# Designing a minibinder against haloacid dehalogenase

An arginine projects from a helix of the target, haloacid dehalogenase, and meets the binder in two ways: its charged tip pairs with an aspartate, while the side chain also rests against hydrophobic residues. The surrounding site has the same mixed character, with charged groups beside nonpolar ones. The binder is a helical miniprotein of 63 residues.

Target sequence: MRDTRAAQSEDAVGTERDSTSERSYDRSQWEAVFWDIGGVILDLESVRTAHVAFVDELLERYDLETSRERALETWRSVLGEYFRERDGTEFRPARAGYAIAVETLVGTEVPREDWKPAFEAAADDAIKPVTGAPETIRRLAARDVHVGVISDIDDAEGKRMLERFGVRSAFDSITTSEEVGRTKPDPTMFETALEKAGVTPSRSLMVGDRYEHDVKGAADAGLHGVAFGADDGPAVSYRIEDPREVLEIVDDGSRTL

Starting binder sequence: SKPTLAERVDTVIVKFIIDGDFDDEEELRKQLKIVENYDDEDDDEEDRKKAIAILESFIKMMQ

The predicted pose of the binder on its target:
Amino acid sequence: MRDTRAAQSEDAVGTERDSTSERSYDRSQWEAVFWDIGGVILDLESVRTAHVAFVDELLERYDLETSRERALETWRSVLGEYFRERDGTEFRPARAGYAIAVETLVGTEVPREDWKPAFEAAADDAIKPVTGAPETIRRLAARDVHVGVISDIDDAEGKRMLERFGVRSAFDSITTSEEVGRTKPDPTMFETALEKAGVTPSRSLMVGDRYEHDVKGAADAGLHGVAFGADDGPAVSYRIEDPREVLEIVDDGSRTL
Amino acid sequence: SKPTLAERVDTVIVKFIIDGDFDDEEELRKQLKIVENYDDEDDDEEDRKKAIAILESFIKMMQ
Repeated sequence: MRDTRAAQSEDAVGTERDSTSERSYDRSQWEAVFWDIGGVILDLESVRTAHVAFVDELLERYDLETSRERALETWRSVLGEYFRERDGTEFRPARAGYAIAVETLVGTEVPREDWKPAFEAAADDAIKPVTGAPETIRRLAARDVHVGVISDIDDAEGKRMLERFGVRSAFDSITTSEEVGRTKPDPTMFETALEKAGVTPSRSLMVGDRYEHDVKGAADAGLHGVAFGADDGPAVSYRIEDPREVLEIVDDGSRTL
Repeated sequence: SKPTLAERVDTVIVKFIIDGDFDDEEELRKQLKIVENYDDEDDDEEDRKKAIAILESFIKMMQ
């Protein structure tokens, strides 16, 4: 590795690779790219659409007397309260929150088998990926880099979603808050992902849409944050507007600026 | 088609719920300010009222 003397003019001096030949031509200097799901792979407007469609199904299925608007208010409030009651970064499964929201809307206990197929159907109909994300992930999988997930999501749901988007097999590792028992920015999330991958933190990218949870959380664990929609801040190593720009970062072998 | 203000706000709330960032309501209050001051000629007054109501209800729940 280490005869990187920048060559200058090729005159009386050593090698013809003096200046430009000192560029690294190994594969990427990056060992890993870790992806958040929500807002990065998963289009959150499509999640909203899925929730509206499901609430509409509940209104019809159980002949509820409330309006759509009041039902959606209840849906948001119950889910918000459920996750707000979390102790610090403790994981709380979303599926339990959905069950509480369904029973609150219906006004009685409702077996999961009565509504879960409708919930999954609404998701299957509406959920879509962020434009460019599946393409990028599949193309990264063809490179000599570890492609992983670090996401605050129920494990089975996350895996089903990645399968639906045609990218499940492109991921070398999937680390979820359900698996870890904690949520980002808890360092355990990042440390678990790094250990699974066997990669150097300082040569690992984290693509996220939340500054505090993804970008700063990753930076605090020694990774480099790639902001996709996240607020700016000192922990941002790269800012992208399109997931496909991750390929440019990896292919250029770019150093931290 | 272009999402309404109420739909955009609802998506912000979905993001907030999914990401679990309940220690910092600042983003929600920034969105409320944006919606309250929205002065686009394409603005639908009923849509803006709905967006405000959604945000205010959710912020109140977090208190």

All structures and outcomes here are computed, with no affinity measurements behind them.

The arginine is target R76. Binder helix 1 runs past it and also reaches target L44, E45, R48, D209 and R210. The following loop and helix 3 lie along the target stretch from E73 to R86. Each variant is compared with the baseline, meaning the best design so far, which is initially the starting sequence.

## 1. T11->I

Binder T11, in helix 1, rests against target L44 and E45 and hydrogen bonds to E45. With isoleucine here, predicted binding is weaker. The new side chain touches target E45 and R48, giving up both L44 and the hydrogen bond. Isoleucine keeps threonine's branched shape but lacks its hydroxyl, which suggests that the polar group matters.

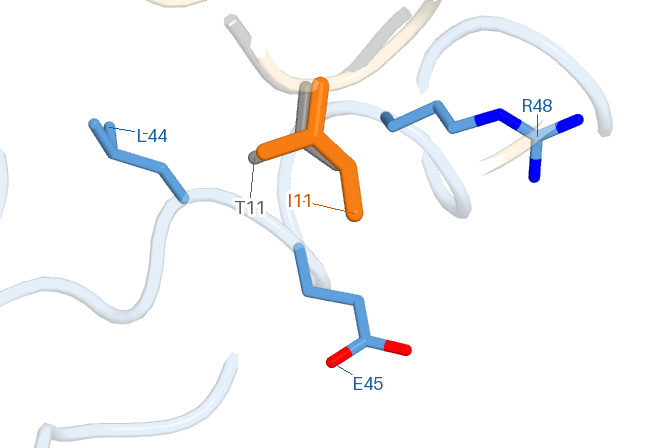
T11->I beside target L44, E45 and R48, with the old side chain in gray, the new one in orange and target residues in blue. Only one of the repeated predictions is pictured each time, with dashes for its possible hydrogen bonds; the text goes by what most predictions agree on, which may be fewer bonds.

## 2. T11->L

Leucine is next to replace the threonine beside target L44 and E45. This substitution is predicted to destabilize the complex. Leucine keeps contact with both neighbors but cannot hydrogen bond to E45. Since the two hydrophobic replacements pack differently and both fall short, the missing hydroxyl is the simplest shared explanation. T11 stays.

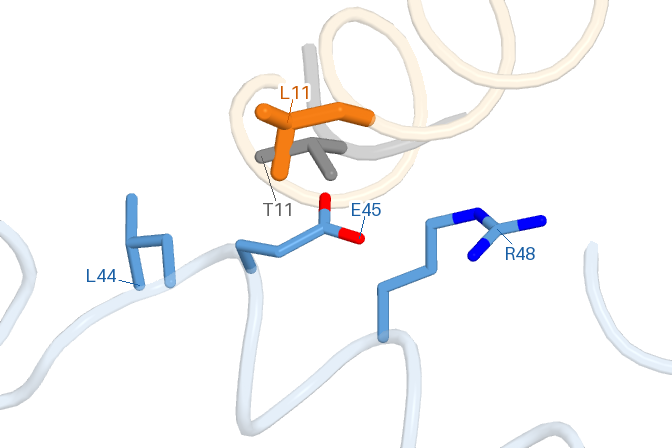
T11->L with target L44, E45 and R48.

## 3. G20->A

In the loop after helix 1, binder G20 makes a backbone hydrogen bond to target R86. Alanine leaves predicted binding about the same. The bond survives and the added methyl group meets target F83, apparently too small a gain to matter. The baseline keeps glycine.

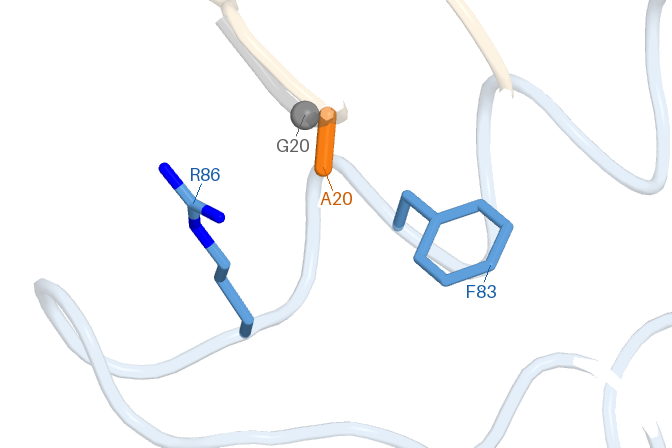
G20->A near target F83 and R86.

## 4. K15->Y

Binder K15, in helix 1, lies against target L44 and R210 and forms a salt bridge with D209. Tyrosine is predicted to be severely damaging. It touches the same residues and hydrogen bonds to the D209 backbone, but a neutral ring cannot replace the charge pair. The salt bridge from binder D19 to target R210 also disappears. These electrostatic losses probably outweigh the new contacts, and K15 is retained.

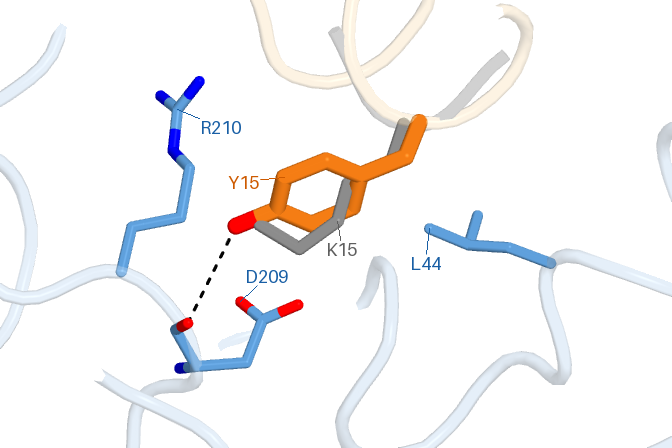
K15->Y among target L44, D209 and R210.

## 5. I18->L

Near the end of helix 1, binder I18 only grazes target L44, V47 and D152. Predicted binding is stronger with leucine, and this variant becomes the baseline. L18 itself merely brushes L44, but neighboring binder D19 gains a backbone hydrogen bond to target R210. Leucine generally suits a helix better than isoleucine does, so the benefit may come from a better-settled backbone.

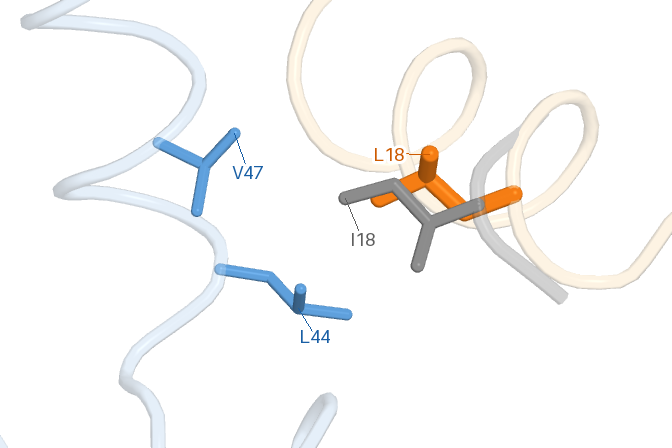
I18->L with target L44 and V47.

## 6. S57->A

Binder S57, in helix 3, hydrogen bonds to target E73. Removing its hydroxyl is predicted to be tolerated, with no gain that would change the baseline. Alanine simply rests against E73. The hydrogen bond may be worth little, as is common where water can compete for both partners.

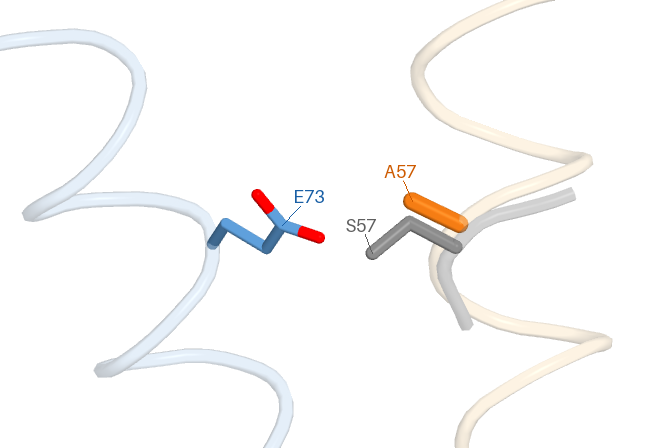
S57->A beside target E73.

## 7. M62->E

Near the end of helix 3, binder M62 makes a backbone hydrogen bond to target R84. Glutamate makes predicted binding much weaker, so methionine stays. Yet E62 forms a salt bridge with R84, and binder E7 and D10 gain bridges to target R48. The backbone bonds from position 62 to R84 and from binder D19 to target R210 are lost, which may contribute, but the contacts do not readily explain so large a penalty.

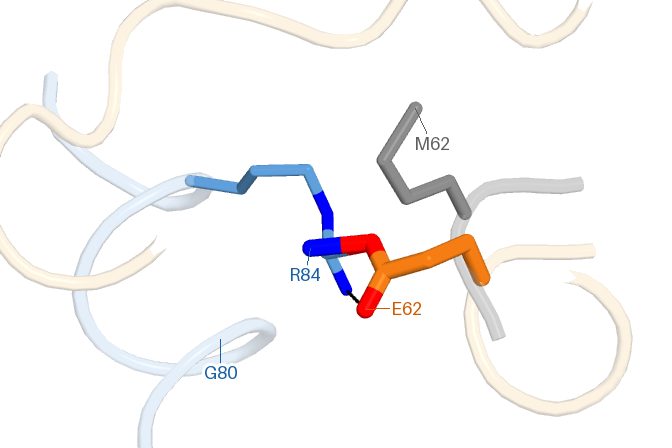
M62->E near target G80 and R84.

## 8. D19->S

Binder D19 closes helix 1 and engages target R210 through packing, a salt bridge and a backbone hydrogen bond. With serine, predicted binding is essentially unchanged. Only the packing remains, while binder K15 gains a hydrogen bond to the backbone of target D209, which may offset the losses. The substitution is not carried forward.

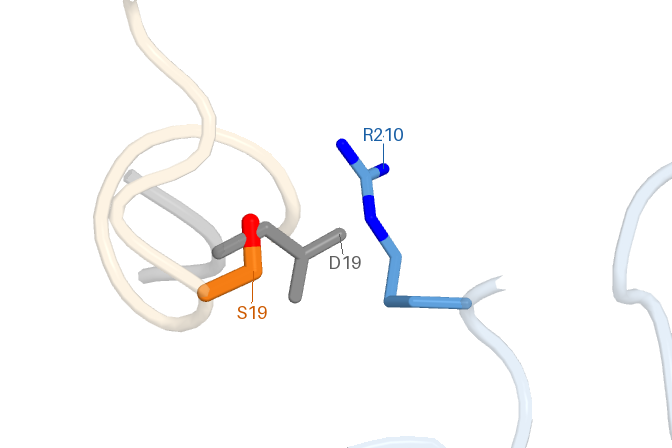
D19->S beside target R210.

## 9. D21->L

From the binder loop, D21 forms a salt bridge with target R210 and a hydrogen bond with H213. Leucine is predicted to be damaging, and aspartate is kept. The new side chain touches both partners but bonds with neither. Nonpolar contact seems a poor exchange in this polar patch, even with a new salt bridge between binder K30 and target D231.

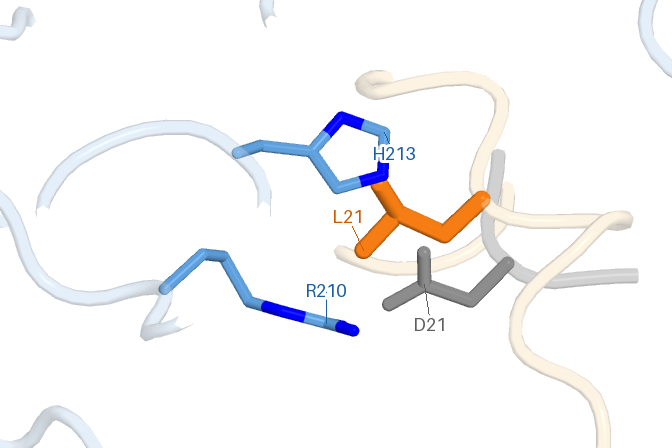
D21->L with target R210 and H213.

## 10. D10->E

Binder D10, in helix 1, leans on target R48 and forms a salt bridge with R76. Lengthening it to glutamate is predicted to stabilize the complex, and the baseline becomes D10->E/I18->L. E10 still lies against R48 and now directs its salt bridge there. The extra methylene plausibly lets the same charge find a better position between the arginines.

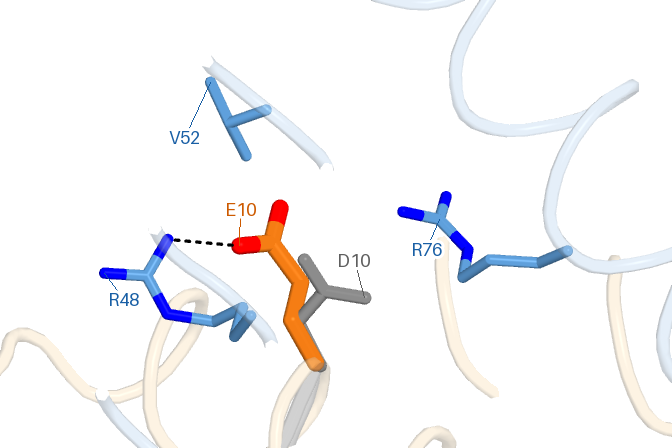
D10->E among target R48, V52 and R76.

## 11. F22->T

The ring of binder loop residue F22 covers target G80, F83 and R84. Predicted binding is far weaker with threonine. The variant cannot be placed reliably on the target, so its contacts are unknown. Glycine leaves an open patch on a helix surface, and threonine is probably too small to cover it as an aromatic ring does. F22 remains.

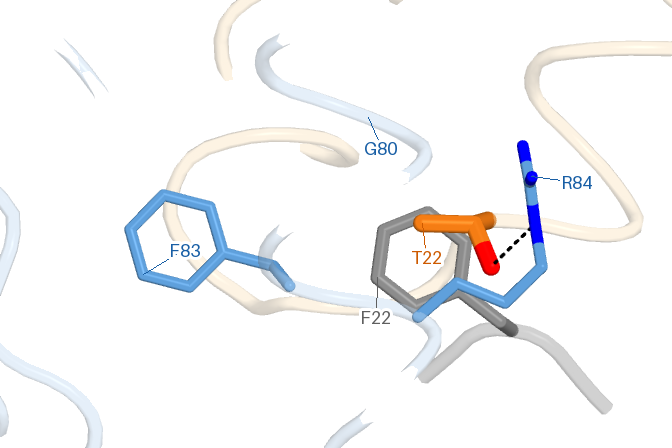
F22->T with target G80, F83 and R84.

## 12. S57->K

Binder S57, the hydrogen bond partner of target E73, now changes to lysine. The predicted effect is neutral, and serine stays in the baseline. K57 lies against E73 and forms a salt bridge with it, perhaps offset by the cost of restraining a flexible side chain. With serine, alanine and lysine all faring alike, this position appears permissive.

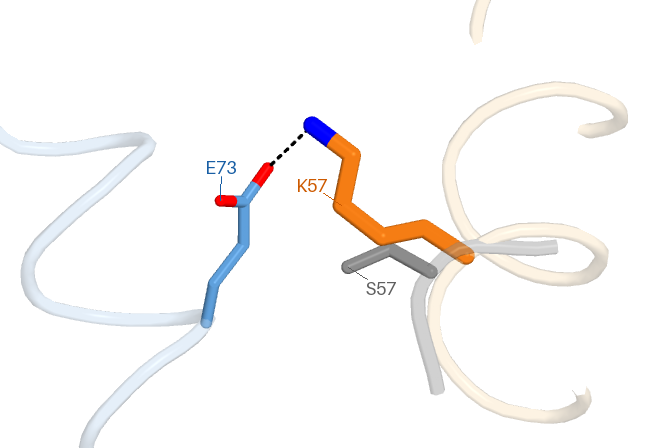
S57->K beside target E73.

## 13. F16->L

Binder F16 sits in helix 1 and has no persistent contact with the target. Leucine is predicted to be advantageous, giving the new baseline D10->E/F16->L/I18->L. L16 makes no lasting contact either, but the interface shifts. Binder E10 now touches target R76 and binder F22 reaches target S77, while binder I13 draws back from R76 and binder I17 and F22 leave target F83. The gain is presumably indirect, perhaps from repacking within the binder.

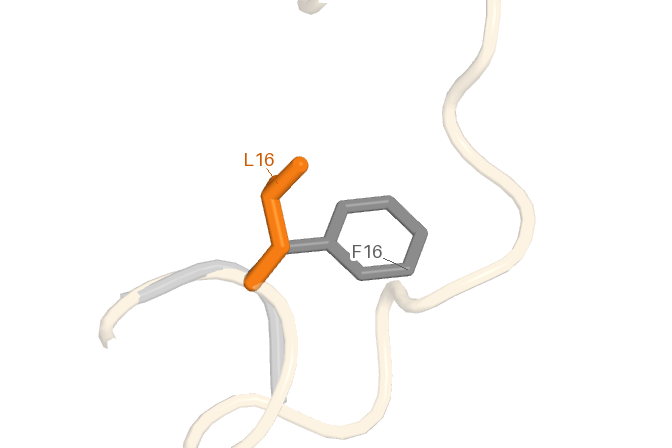
F16->L, with no target residue near enough to be drawn.

## 14. I13->V

In this baseline, binder I13 of helix 1 only skims target R76. Shortening it to valine weakens predicted binding, so isoleucine is retained. V13 actually makes fuller contact with R76, but binder E10, F22 and D23 lose their packing against target R76, S77 and R84, respectively. Other contacts return, leaving the cause uncertain; the larger side chain may help support the arrangement around it.

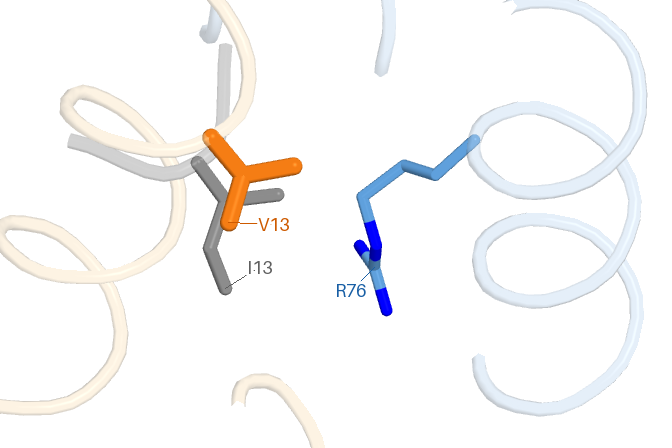
I13->V beside target R76.

## 15. M61->Q

Binder M61, in helix 3, rests against target E73. Glutamine is predicted to destabilize the complex greatly and is not adopted. No dependable bound arrangement emerges from which to read new contacts. Because glutamine is similar in length but much more polar, methionine's hydrophobic character is likely what this position needs.

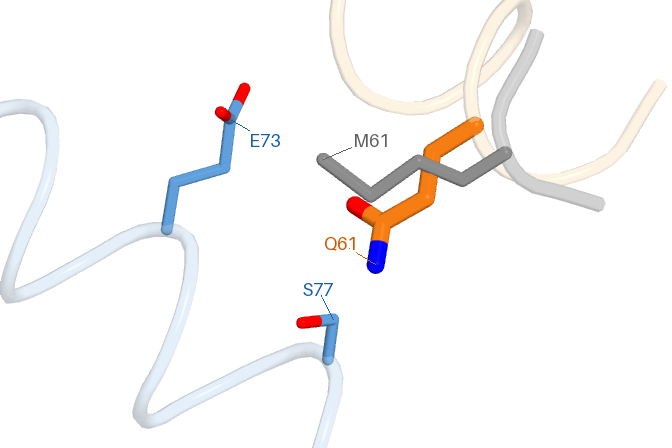
M61->Q laid onto the earlier design's pose, with target E73 and S77.

## 16. K30->A

Binder K30, in helix 2, makes only glancing contact with target D231. Predicted binding holds steady with alanine, and the baseline is unchanged. A30 has no persistent target contact, suggesting that the lysine contributes little at this edge of the interface.

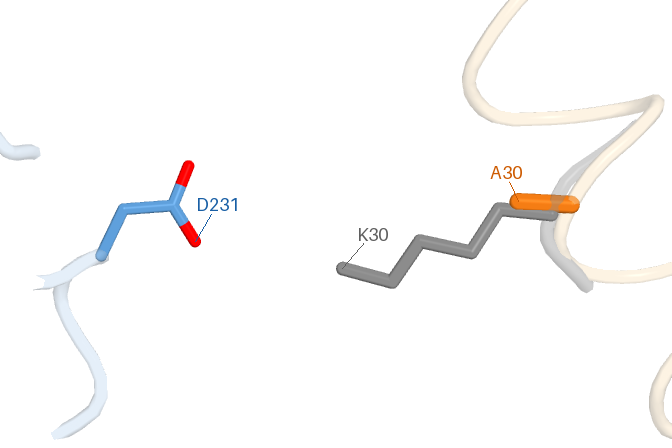
K30->A near target D231.

## 17. Y38->D

Binder Y38 lies in a loop and has no regular partner on the target. Aspartate is predicted to be tolerated, though it brings no advantage and is not kept. It too makes no lasting target contact, which probably explains why such a marked chemical change has so little effect.

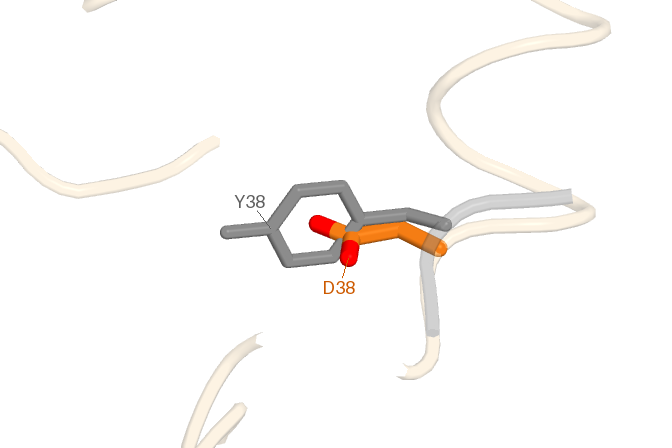
Y38->D, with no target residue close enough to show.

## What this target wants from a binder

The best design overall is D10->E/F16->L/I18->L, whose predicted binding is much stronger than that of the starting design. All three substitutions are conservative, and two lie at positions with little or no target contact.

Final binder sequence: SKPTLAERVETVIVKLILDGDFDDEEELRKQLKIVENYDDEDDDEEDRKKAIAILESFIKMMQ

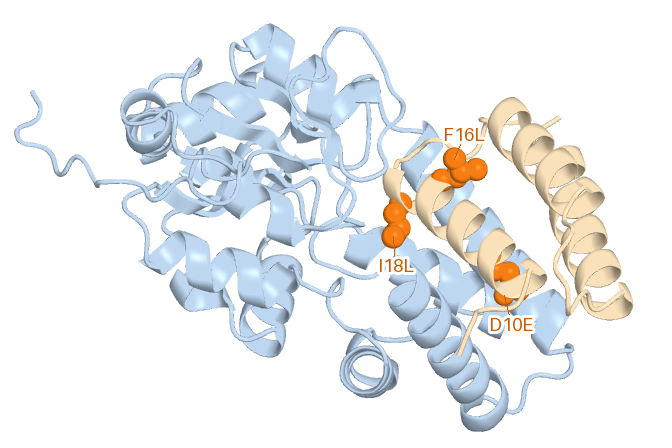
The final complex, with the target in pale blue, the binder in pale orange and the side chains of D10->E/F16->L/I18->L as orange spheres.

Along binder helix 1, the predictions favor specific polar partners: glutamate at 10, which in the final model bridges target R48 and R76; threonine at 11 for target E45; and lysine at 15 for target D209. Binder V14 and I17 add hydrophobic packing and E7 pairs with target R48, although no variant tests these three. Leucine is preferred at binder positions 16 and 18, and isoleucine over valine at 13, probably as indirect support.

In the binder loop and helix 3, the predictions favor phenylalanine at 22 over target G80, and methionine at 61 and 62. Aspartate is preferred to leucine at 21, although neither 21 nor 62 is among the final model's main contacts. Binder positions 19, 20, 30, 38 and 57 accept the replacements tried.

The changes to avoid, on these predictions, are trading the polar side chains at 11, 15 or 21 for hydrophobic or aromatic ones, and making 22, 61 or 62 polar. An added salt bridge is not enough to make a substitution favorable, since its predicted value depends on what the old side chain was providing.